# Mutational analysis of a minibinder against an HTH bat-type domain-containing protein

The target is an HTH bat-type domain-containing protein from the DPANN group of archaea, and the sequence used may represent only one domain.

Target sequence: MFVMWVAKIRLRHDCIIGNRCRKFNIMMQSLDLNEEKKNGKVLTSSIHQLIGDDRNIQRFVSDLKKDERTEFVEFNGQTLFLVETAKKKPASEFSKKMFFVKPMVLDTNGYEHWEIASHKKEILMDFIKRVKPLVDEFELLSLKDTSLQNVYFPKVMPKLTALQKKALELAIKEGYYETPKKTNLRALAKLSKVSLATYQKHLQKAESKIIPDILSFLK

Starting sequence of the 66-residue minibinder: DEELREFLEELKPIIEAAKAGESSAEKEILAVFRRLIRDGKSGKISFETFARKYNLLNYVVFVYFQ

Backbone model:
Amino acid sequence: MFVMWVAKIRLRHDCIIGNRCRKFNIMMQSLDLNEEKKNGKVLTSSIHQLIGDDRNIQRFVSDLKKDERTEFVEFNGQTLFLVETAKKKPASEFSKKMFFVKPMVLDTNGYEHWEIASHKKEILMDFIKRVKPLVDEFELLSLKDTSLQNVYFPKVMPKLTALQKKALELAIKEGYYETPKKTNLRALAKLSKVSLATYQKHLQKAESKIIPDILSFLK
Amino acid sequence: DEELREFLEELKPIIEAAKAGESSAEKEILAVFRRLIRDGKSGKISFETFARKYNLLNYVVFVYFQ
């Protein structure tokens, strides 16, 4: 069986982005793109999707453009592209032998949340060893092996509404999908305090979105 | 890198569909993701190739599948 190691880490460092997440109460998802050397400088590029109050986002972008480490900023109201003069930063230690399971999250306290994977535990541990001296705070939240089929990019999963998700979770909990069934749609609707028709529509929509994708993940 | 460039060329029609808001784009990108996992699991491609293509898919989803 192909084994994949996944590390979940949380860190904070002097970061023109993370410092401003804290200052302006902004959260974001981020991907680091590349690093290049130019004129004796190390330049890194990254792309970000900002989440927060629109006025605070505008202040964030305006303030970011003034930072002496900022080489280039482009913002289209949704996505921010950044080129910055880098000190050695955690992303600079990333290698071709690793990948992000999902985009990095920067929270409103300036912490970075990473979920990274490799086929060897040692590759992740060596990365952590190189990153720790670069950051002010570091926490390894988990380091676990898993199978490759459990490494799934969640953004491509069908999006269920809150009601569709709730309907499906209740149906699973109450044994609707067991053989023999331990409940029926009428009982589930009663537990959810909605009409049978309403419950059935939510459950059917959830099923139509999820079951084909789930089956293709299962052997 | 030519292999990664060829992979990106395969993704271009899916990216165009995503930019146009076509609902099929999500199914198509998911199919690419599943094929990549299968190829990595079977050893058809090296782990380095798998990781690089996975990172490219992360980028494509991040930018074009909002």
């Amino acid at each position: 069986m192909f084994v994949m190691w996944v590390a979940k880490i949380r860190l904070r460092h002097d970061c023109i982005i993370g410092n401003r997440c804290r200052k302006f109460n902004i959260m974001m998802q981020s991907l680091d793109l590349n690093e290049e050397k130019k004129n004796g400088k190390v330049l890194t590029s990254s792309i970000h999707q900002l989440i927060g109050d629109d006025r605070n986002i505008q202040r964030f972008v305006s303030d970011l453009k003034k930072d002496e480490r900022t080489e280039f900023v482009e913002f289209n109201g949704q996505t921010l592209f950044l080129v910055e003069t880098a000190k050695k930063k955690p992303a600079s230690e990333f290698s071709k032998k690793m990948f992000f399971v999902k985009p990095m999250v920067l929270d409103t306290n300036g912490y970075e949340h990473w979920e990274i994977a490799s086929h060897k535990k040692e590759i992740l541990m060596d990365f952590i060893k190189r990153v720790k001296p670069l950051v002010d705070e570091f926490e390894l939240l988990s380091l676990k092996d898993t199978s490759l089929q459990n490494v799934y990019f969640p953004k491509v999963m069908p999006k269920l509404t809150a009601l569709q998700k709730k309907a499906l979770e209740l149906a699973i909990k109450e044994g609707y999908y067991e053989t023999p069934k331990k409940t029926n749609l009428r009982a589930l609707a009663k537990l959810s305090k909605v009409s049978l028709a309403t419950y059935q529509k939510h459950l059917q929509k959830a099923e139509s979105k999820i079951i084909p994708d789930i089956l293709s993940f299962l052997k | 890198d030519e292999e990664l460039r060829e992979f990106l060329e395969e993704l271009k029609p899916i990216i165009e569909a995503a930019k146009a808001g076509e609902s099929s784009a999500e199914k198509e990108i998911l199919a690419v993701f599943r094929r990549l996992i299968r190829d990595g699991k079977s050893g058809k491609i090296s782990f380095e190739t798998f990781a690089r293509k996975y990172n490219l898919l992360n980028y494509v989803v991040f930018v074009y599948f909002q």

The site spans strands, loops and a helical segment of the target. Binder helix 3 runs from target M4 and H119, past F99 and V101, to a patch around L31, I47 and P103, while binder helix 2 lies against target L148 and V156. All structures and outcomes reflect a prediction model's view of the interface, not laboratory measurements.

## 1. Mutant F47T

Binder F47, in helix 3, rests against target F2, M4, K97, F99, S118 and H119. With F47T, predicted binding is on par with the starting design, which remains the running best.

Threonine touches only target H119, to which it hydrogen-bonds. Elsewhere, binder A51 and Y54 gain packing, and binder N55 bonds to the backbone of target M98. These additions may offset the loss of the ring.

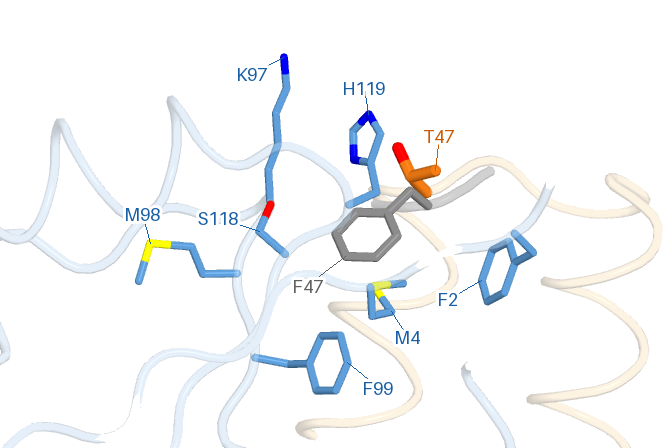
F47T, with the old side chain in gray, the new one in orange and target residues, including M4, F99 and H119, in blue. These views use one predicted model apiece and draw its polar contacts as dashes; the text counts only contacts that most of the models share.

## 2. Mutant G40W/N58V

Binder G40, in helix 2, only grazes target F2 and L148, while binder N58, in helix 3, hydrogen-bonds to the backbone of target F100. Together, G40W and N58V raise predicted affinity, and both are carried forward.

The tryptophan lies against target F2, M4, H119 and L148, while binder F47 loses target F2. The valine trades the hydrogen bond for contact with target L31 and P103. Both plausibly bury more nonpolar surface, but their contributions cannot be separated.

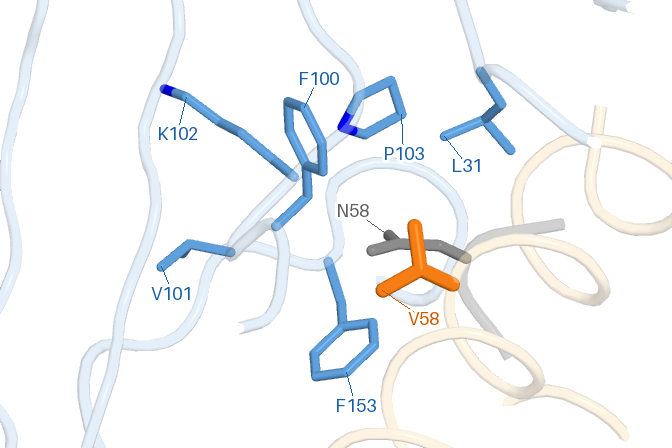
N58V beside target L31, F100 and P103.

## 3. Mutant K41E

Binder K41, in helix 2, contacts target F2. If tested, K41E is expected to come out ahead of the running best, and it is retained.

Glutamate keeps the same contact. Binder L30 gains target M157, and binder F33 moves from target F153 to Y152 and V156. The charge reversal may help helix 2 settle differently, although the contact at position 41 does not itself explain the gain.

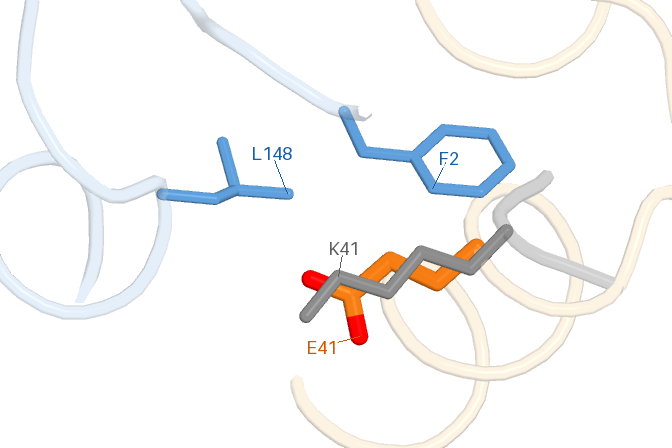
K41E with target F2 and L148.

## 4. Mutant F47S

Binder F47 now sits among target M4, K97, F99, S118 and H119. F47S is predicted to disfavor binding and is not kept.

Serine reaches only target H119, and a new contact between binder N55 and target F99 apparently fails to compensate. Lost packing is a plausible cost. Threonine is tolerated despite a similar loss, but it adds a hydrogen bond to target H119 and is assessed in an earlier background.

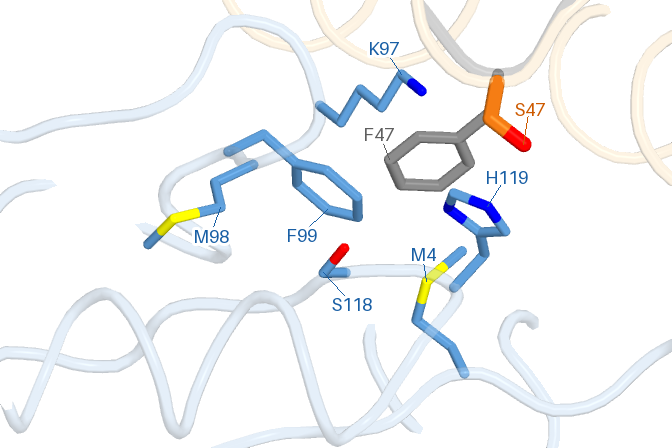
F47S amid target M4, K97, F99 and H119.

## 5. Mutant F47L

F47L puts a branched aliphatic side chain in place of the same binder ring, between target M4, F99 and H119. The mutant is modelled as a severely compromised binder, so F47 stays.

Leucine keeps target K97 and H119 but loses M4, F99 and S118. Hydrophobicity alone seems insufficient, as leucine offers neither the ring's reach nor threonine's hydrogen bond. The contacts do not explain why the penalty exceeds that of serine.

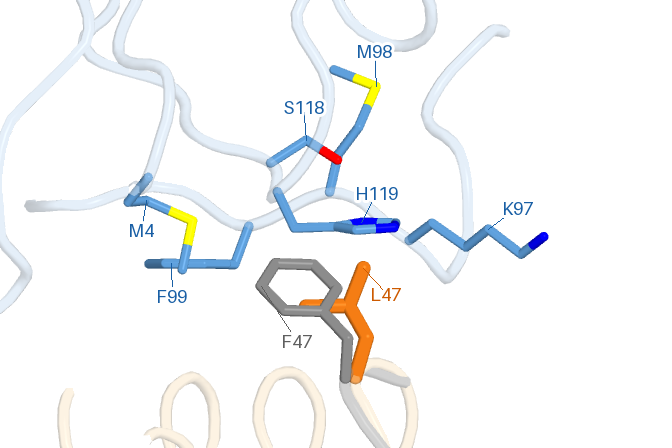
F47L with target M4, K97, F99, S118 and H119.

## 6. Mutant E26M

Binder E26, in helix 2, touches target M157. E26M is predicted to leave the binder holding the target about as tightly, and it is not adopted.

Methionine finds no stable partner on the target, and binder F33 loses target Y152. Position 26 therefore appears peripheral, with little to gain from this nonpolar side chain.

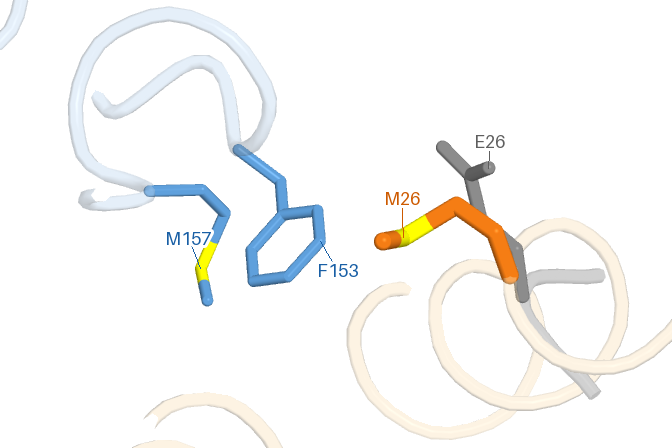
E26M with target F153 and M157.

## 7. Mutant L30F

Binder L30, in helix 2, lies against target F153 and M157. With L30F, computed binding is comparable to that of the running best, which is unchanged.

Phenylalanine has the same partners. Binder F65 gains target M157, while binder F33 loses target Y152. The larger side chain probably adds little to what leucine already covers.

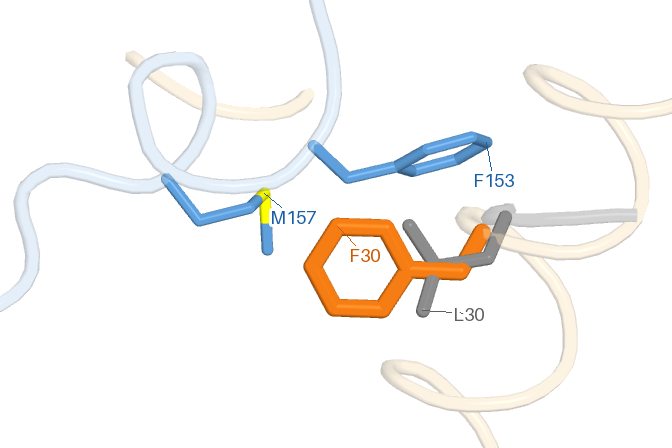
L30F beside target F153 and M157.

## 8. Mutant Y59F/F62H

In binder helix 3, Y59 contacts target L31 and L33. Binder F62 nestles among target Q29, L31, I47, H48, Q49 and P103, and its backbone hydrogen-bonds to Q49. Combining Y59F with F62H sharply lowers predicted affinity, and neither is kept.

The model cannot place this mutant reliably, so its contacts are unknown. A smaller, more polar histidine may suit the largely nonpolar patch poorly, but this pair alone cannot show which mutation is responsible.

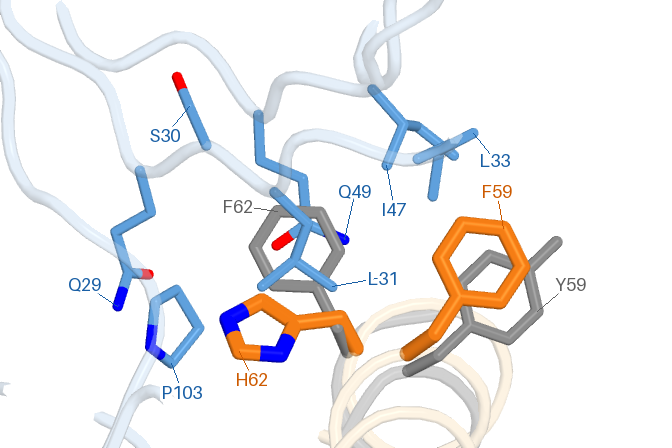
F62H and Y59F, laid onto the earlier design's pose, with target L31, L33, I47, Q49 and P103.

## 9. Mutant F33Y/I37T

On helix 2, binder F33 touches target Y152 and V156, and binder I37 touches target L148 and Y152. F33Y with I37T is expected to finish level with the running best, and the pair is set aside.

The tyrosine switches to target F153, and the threonine keeps only L148. Binder Y54 and L57 gain target F153 as binder R34 loses it, and binder E41 gains target L148. Packing seems to be redistributed with little net effect.

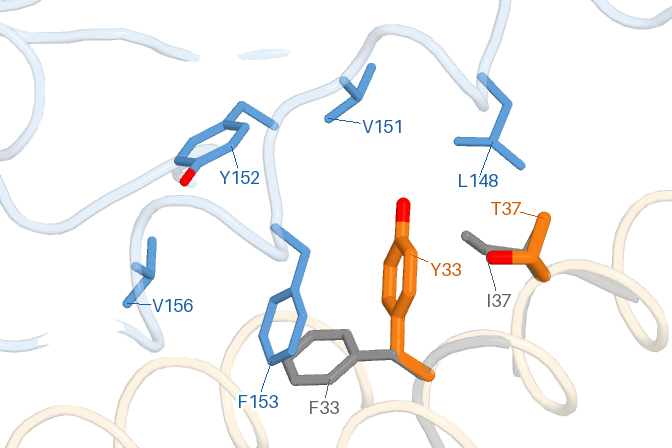
F33Y and I37T with target L148, Y152, F153 and V156.

## 10. Mutant W40G/N55K

Binder W40 covers target F2, M4, H119 and L148, whereas binder N55, in helix 3, only brushes target M98, F99 and F100. W40G with N55K has a roughly neutral influence on predicted binding, so W40 and N55 remain.

Glycine scarcely reaches target F2, and lysine makes no lasting contact. Binder F47 and F50 pick up target F2, and binder E41 hydrogen-bonds to target S147, although helix 2 loses other contacts. Neighbors may thus cover for the tryptophan, but an offsetting effect of N55K cannot be excluded.

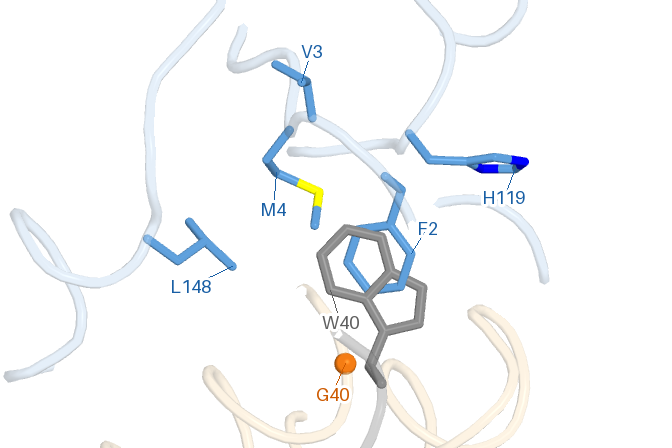
W40G with target F2, M4, H119 and L148.

## 11. Mutant Y59F

Y59F alone removes the hydroxyl from the binder ring that meets target L31 and L33. In the model, this mutant behaves much like the running best, and it is not carried forward.

The ring keeps both partners, suggesting that the hydroxyl contributes little here. This also points to F62H as the likely source of the large loss in mutant 8.

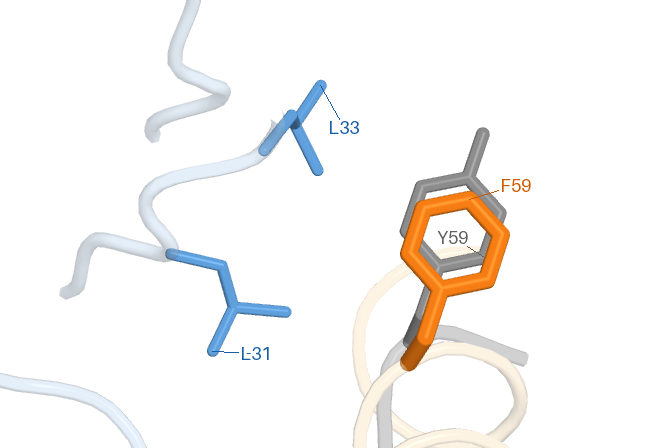
Y59F beside target L31 and L33.

## 12. Mutant F62Y

F62Y adds a hydroxyl to the binder ring surrounded by target Q29, L31, I47, H48, Q49 and P103. The mutant is predicted to bind far less tightly, and F62 is retained.

Tyrosine keeps most of the packing and hydrogen-bonds to the backbone of target Q29 and Q49. Binder N55 also gains contacts, but binder Y54 loses both its packing and its hydrogen bond with target V101. Accommodating the hydroxyl may shift helix 3, at a cost the new bonds do not repay. Like the histidine result, this suggests a preference for a nonpolar ring.

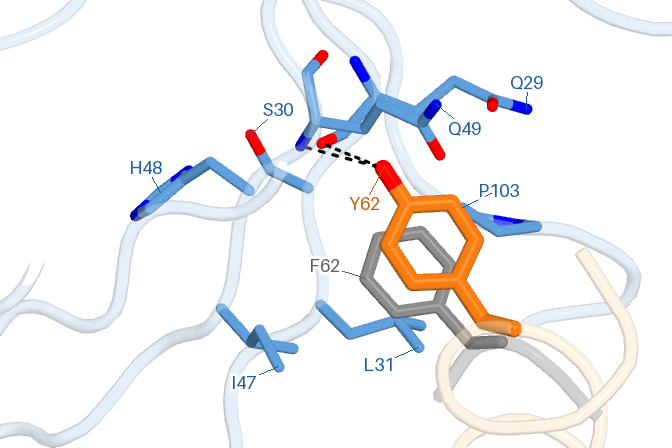
F62Y among target Q29, L31, I47, Q49 and P103.

## 13. Mutant V58Q

Binder V58 touches only target P103 in the running best. V58Q gives a better predicted binder and becomes the new running best.

Glutamine lies along target L31, K102 and P103 and hydrogen-bonds to the backbone of target F100. Its length probably lets it combine asparagine's polar bond with packing like valine's. Helix 2 sheds some contacts with target F153 and V156 but gains hydrogen bonds: the backbone of binder R34 to target Q149, binder E41 to target S147, and the E41 backbone to that of target F2.

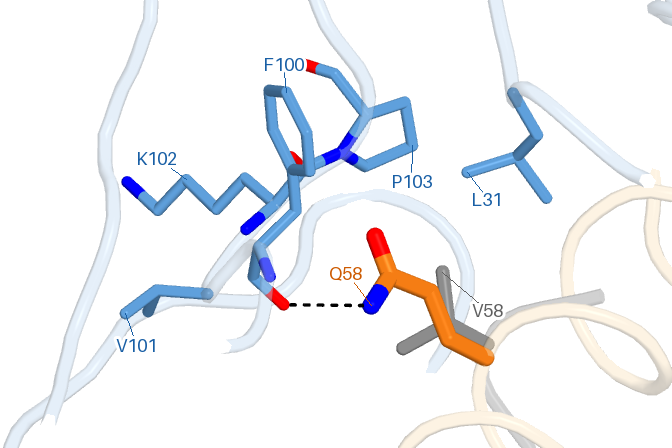
V58Q with target L31, F100, K102 and P103.

## 14. Mutant E2P

Binder E2, in helix 1, has no persistent contact with the target. E2P lowers predicted affinity and is discarded.

Proline also stays clear of the target, though binder R34 loses its backbone bond to target Q149. Local contacts do not explain the result, and an indirect effect on the binder's fold is only a possibility.

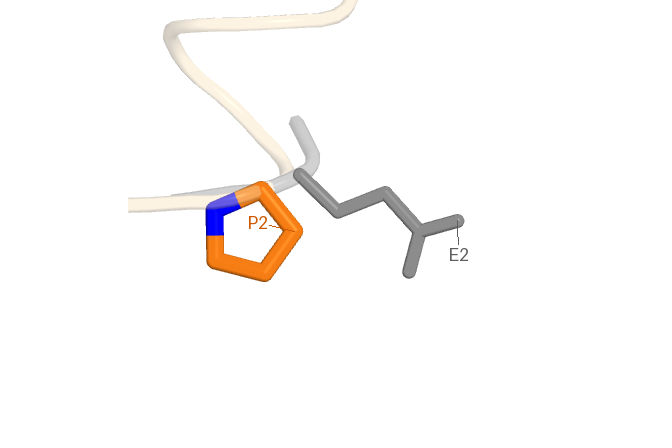
E2P, with no target residue near enough to be drawn.

## 15. Mutant I37L

Binder I37 now rests on target L148 and Q149. I37L is expected to fall behind the running best, so isoleucine stays.

Leucine keeps only target Q149. The backbone hydrogen bonds of binder R34 and E41 disappear, and binder W40 loses target H119. Branching at the beta carbon may help seat helix 2 against target L148. Threonine shares that branching and keeps the contact in mutant 9, albeit alongside another mutation.

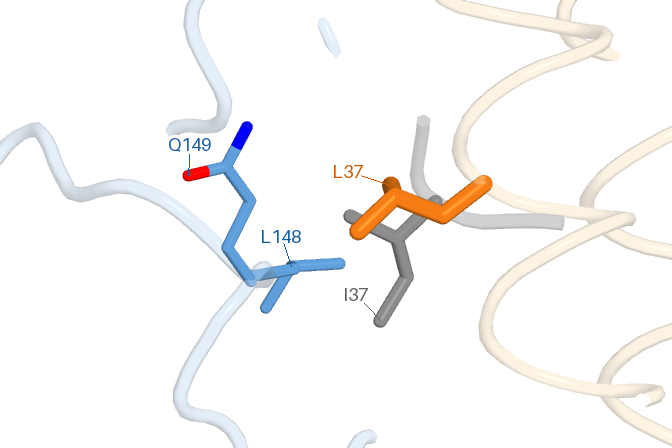
I37L beside target L148 and Q149.

## 16. Mutant F47W/Y59F

Binder F47 contacts target M4, K97, M98, F99, S118 and H119, and binder Y59 contacts target L33. F47W with Y59F strongly disfavors binding in the prediction, and neither is adopted.

Tryptophan keeps most partners and hydrogen-bonds to target H119 and the K97 backbone, while binder F59 touches target L31, L33 and I47. However, binder R34 loses its bond to target Q149, binder I37 loses that same partner, and binder W40 loses target M4. The bulkier ring may disturb helix 2. F47W is the likelier cause, although Y59F is seen to be neutral only before V58Q is introduced.

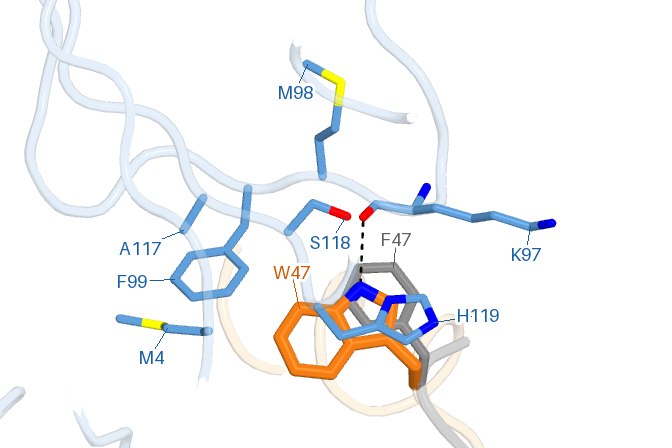
F47W amid target M4, K97, F99, S118 and H119.

## Final design and interface preferences

The best design is mutant 13, which differs from the start by G40W, K41E and N58Q. It is predicted to bind far better than the starting design, with a confidently modelled interface.

Final sequence: DEELREFLEELKPIIEAAKAGESSAEKEILAVFRRLIRDWESGKISFETFARKYNLLQYVVFVYFQ

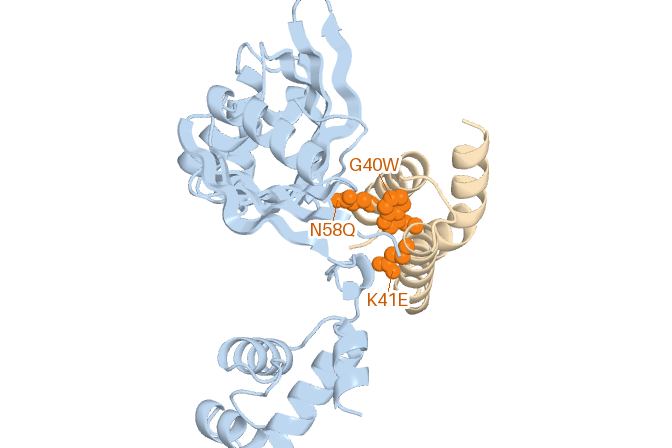
The final complex, with the target in pale blue, the binder in pale orange and side chains that differ from the start as orange spheres.

The predictions favor a binder whose helix 3 carries phenylalanine at position 47, against target M4, F99 and H119, and at position 62, against target L31, I47 and P103. Between them, glutamine is preferred at 58, where it both packs and bonds to the target backbone. Binder F50, A51 and Y54 cover target F99, and Y54 bonds to the backbone of target V101, although these positions are not varied.

On binder helix 2, the predictions favor isoleucine at 37 against target L148 and glutamate at 41 near target F2 and S147. Tryptophan fits at 40, but its individual benefit is unresolved. Binder positions 26, 30 and 59 tolerate the single mutations tried, without gain.

The predictions argue against tyrosine and probably histidine at binder position 62, and against serine, leucine and probably tryptophan at 47. Leucine at 37 and proline at 2 are also disfavored. Extra hydrogen bonds at either phenylalanine position appear to be a poor trade when they disturb the seating of the helices elsewhere.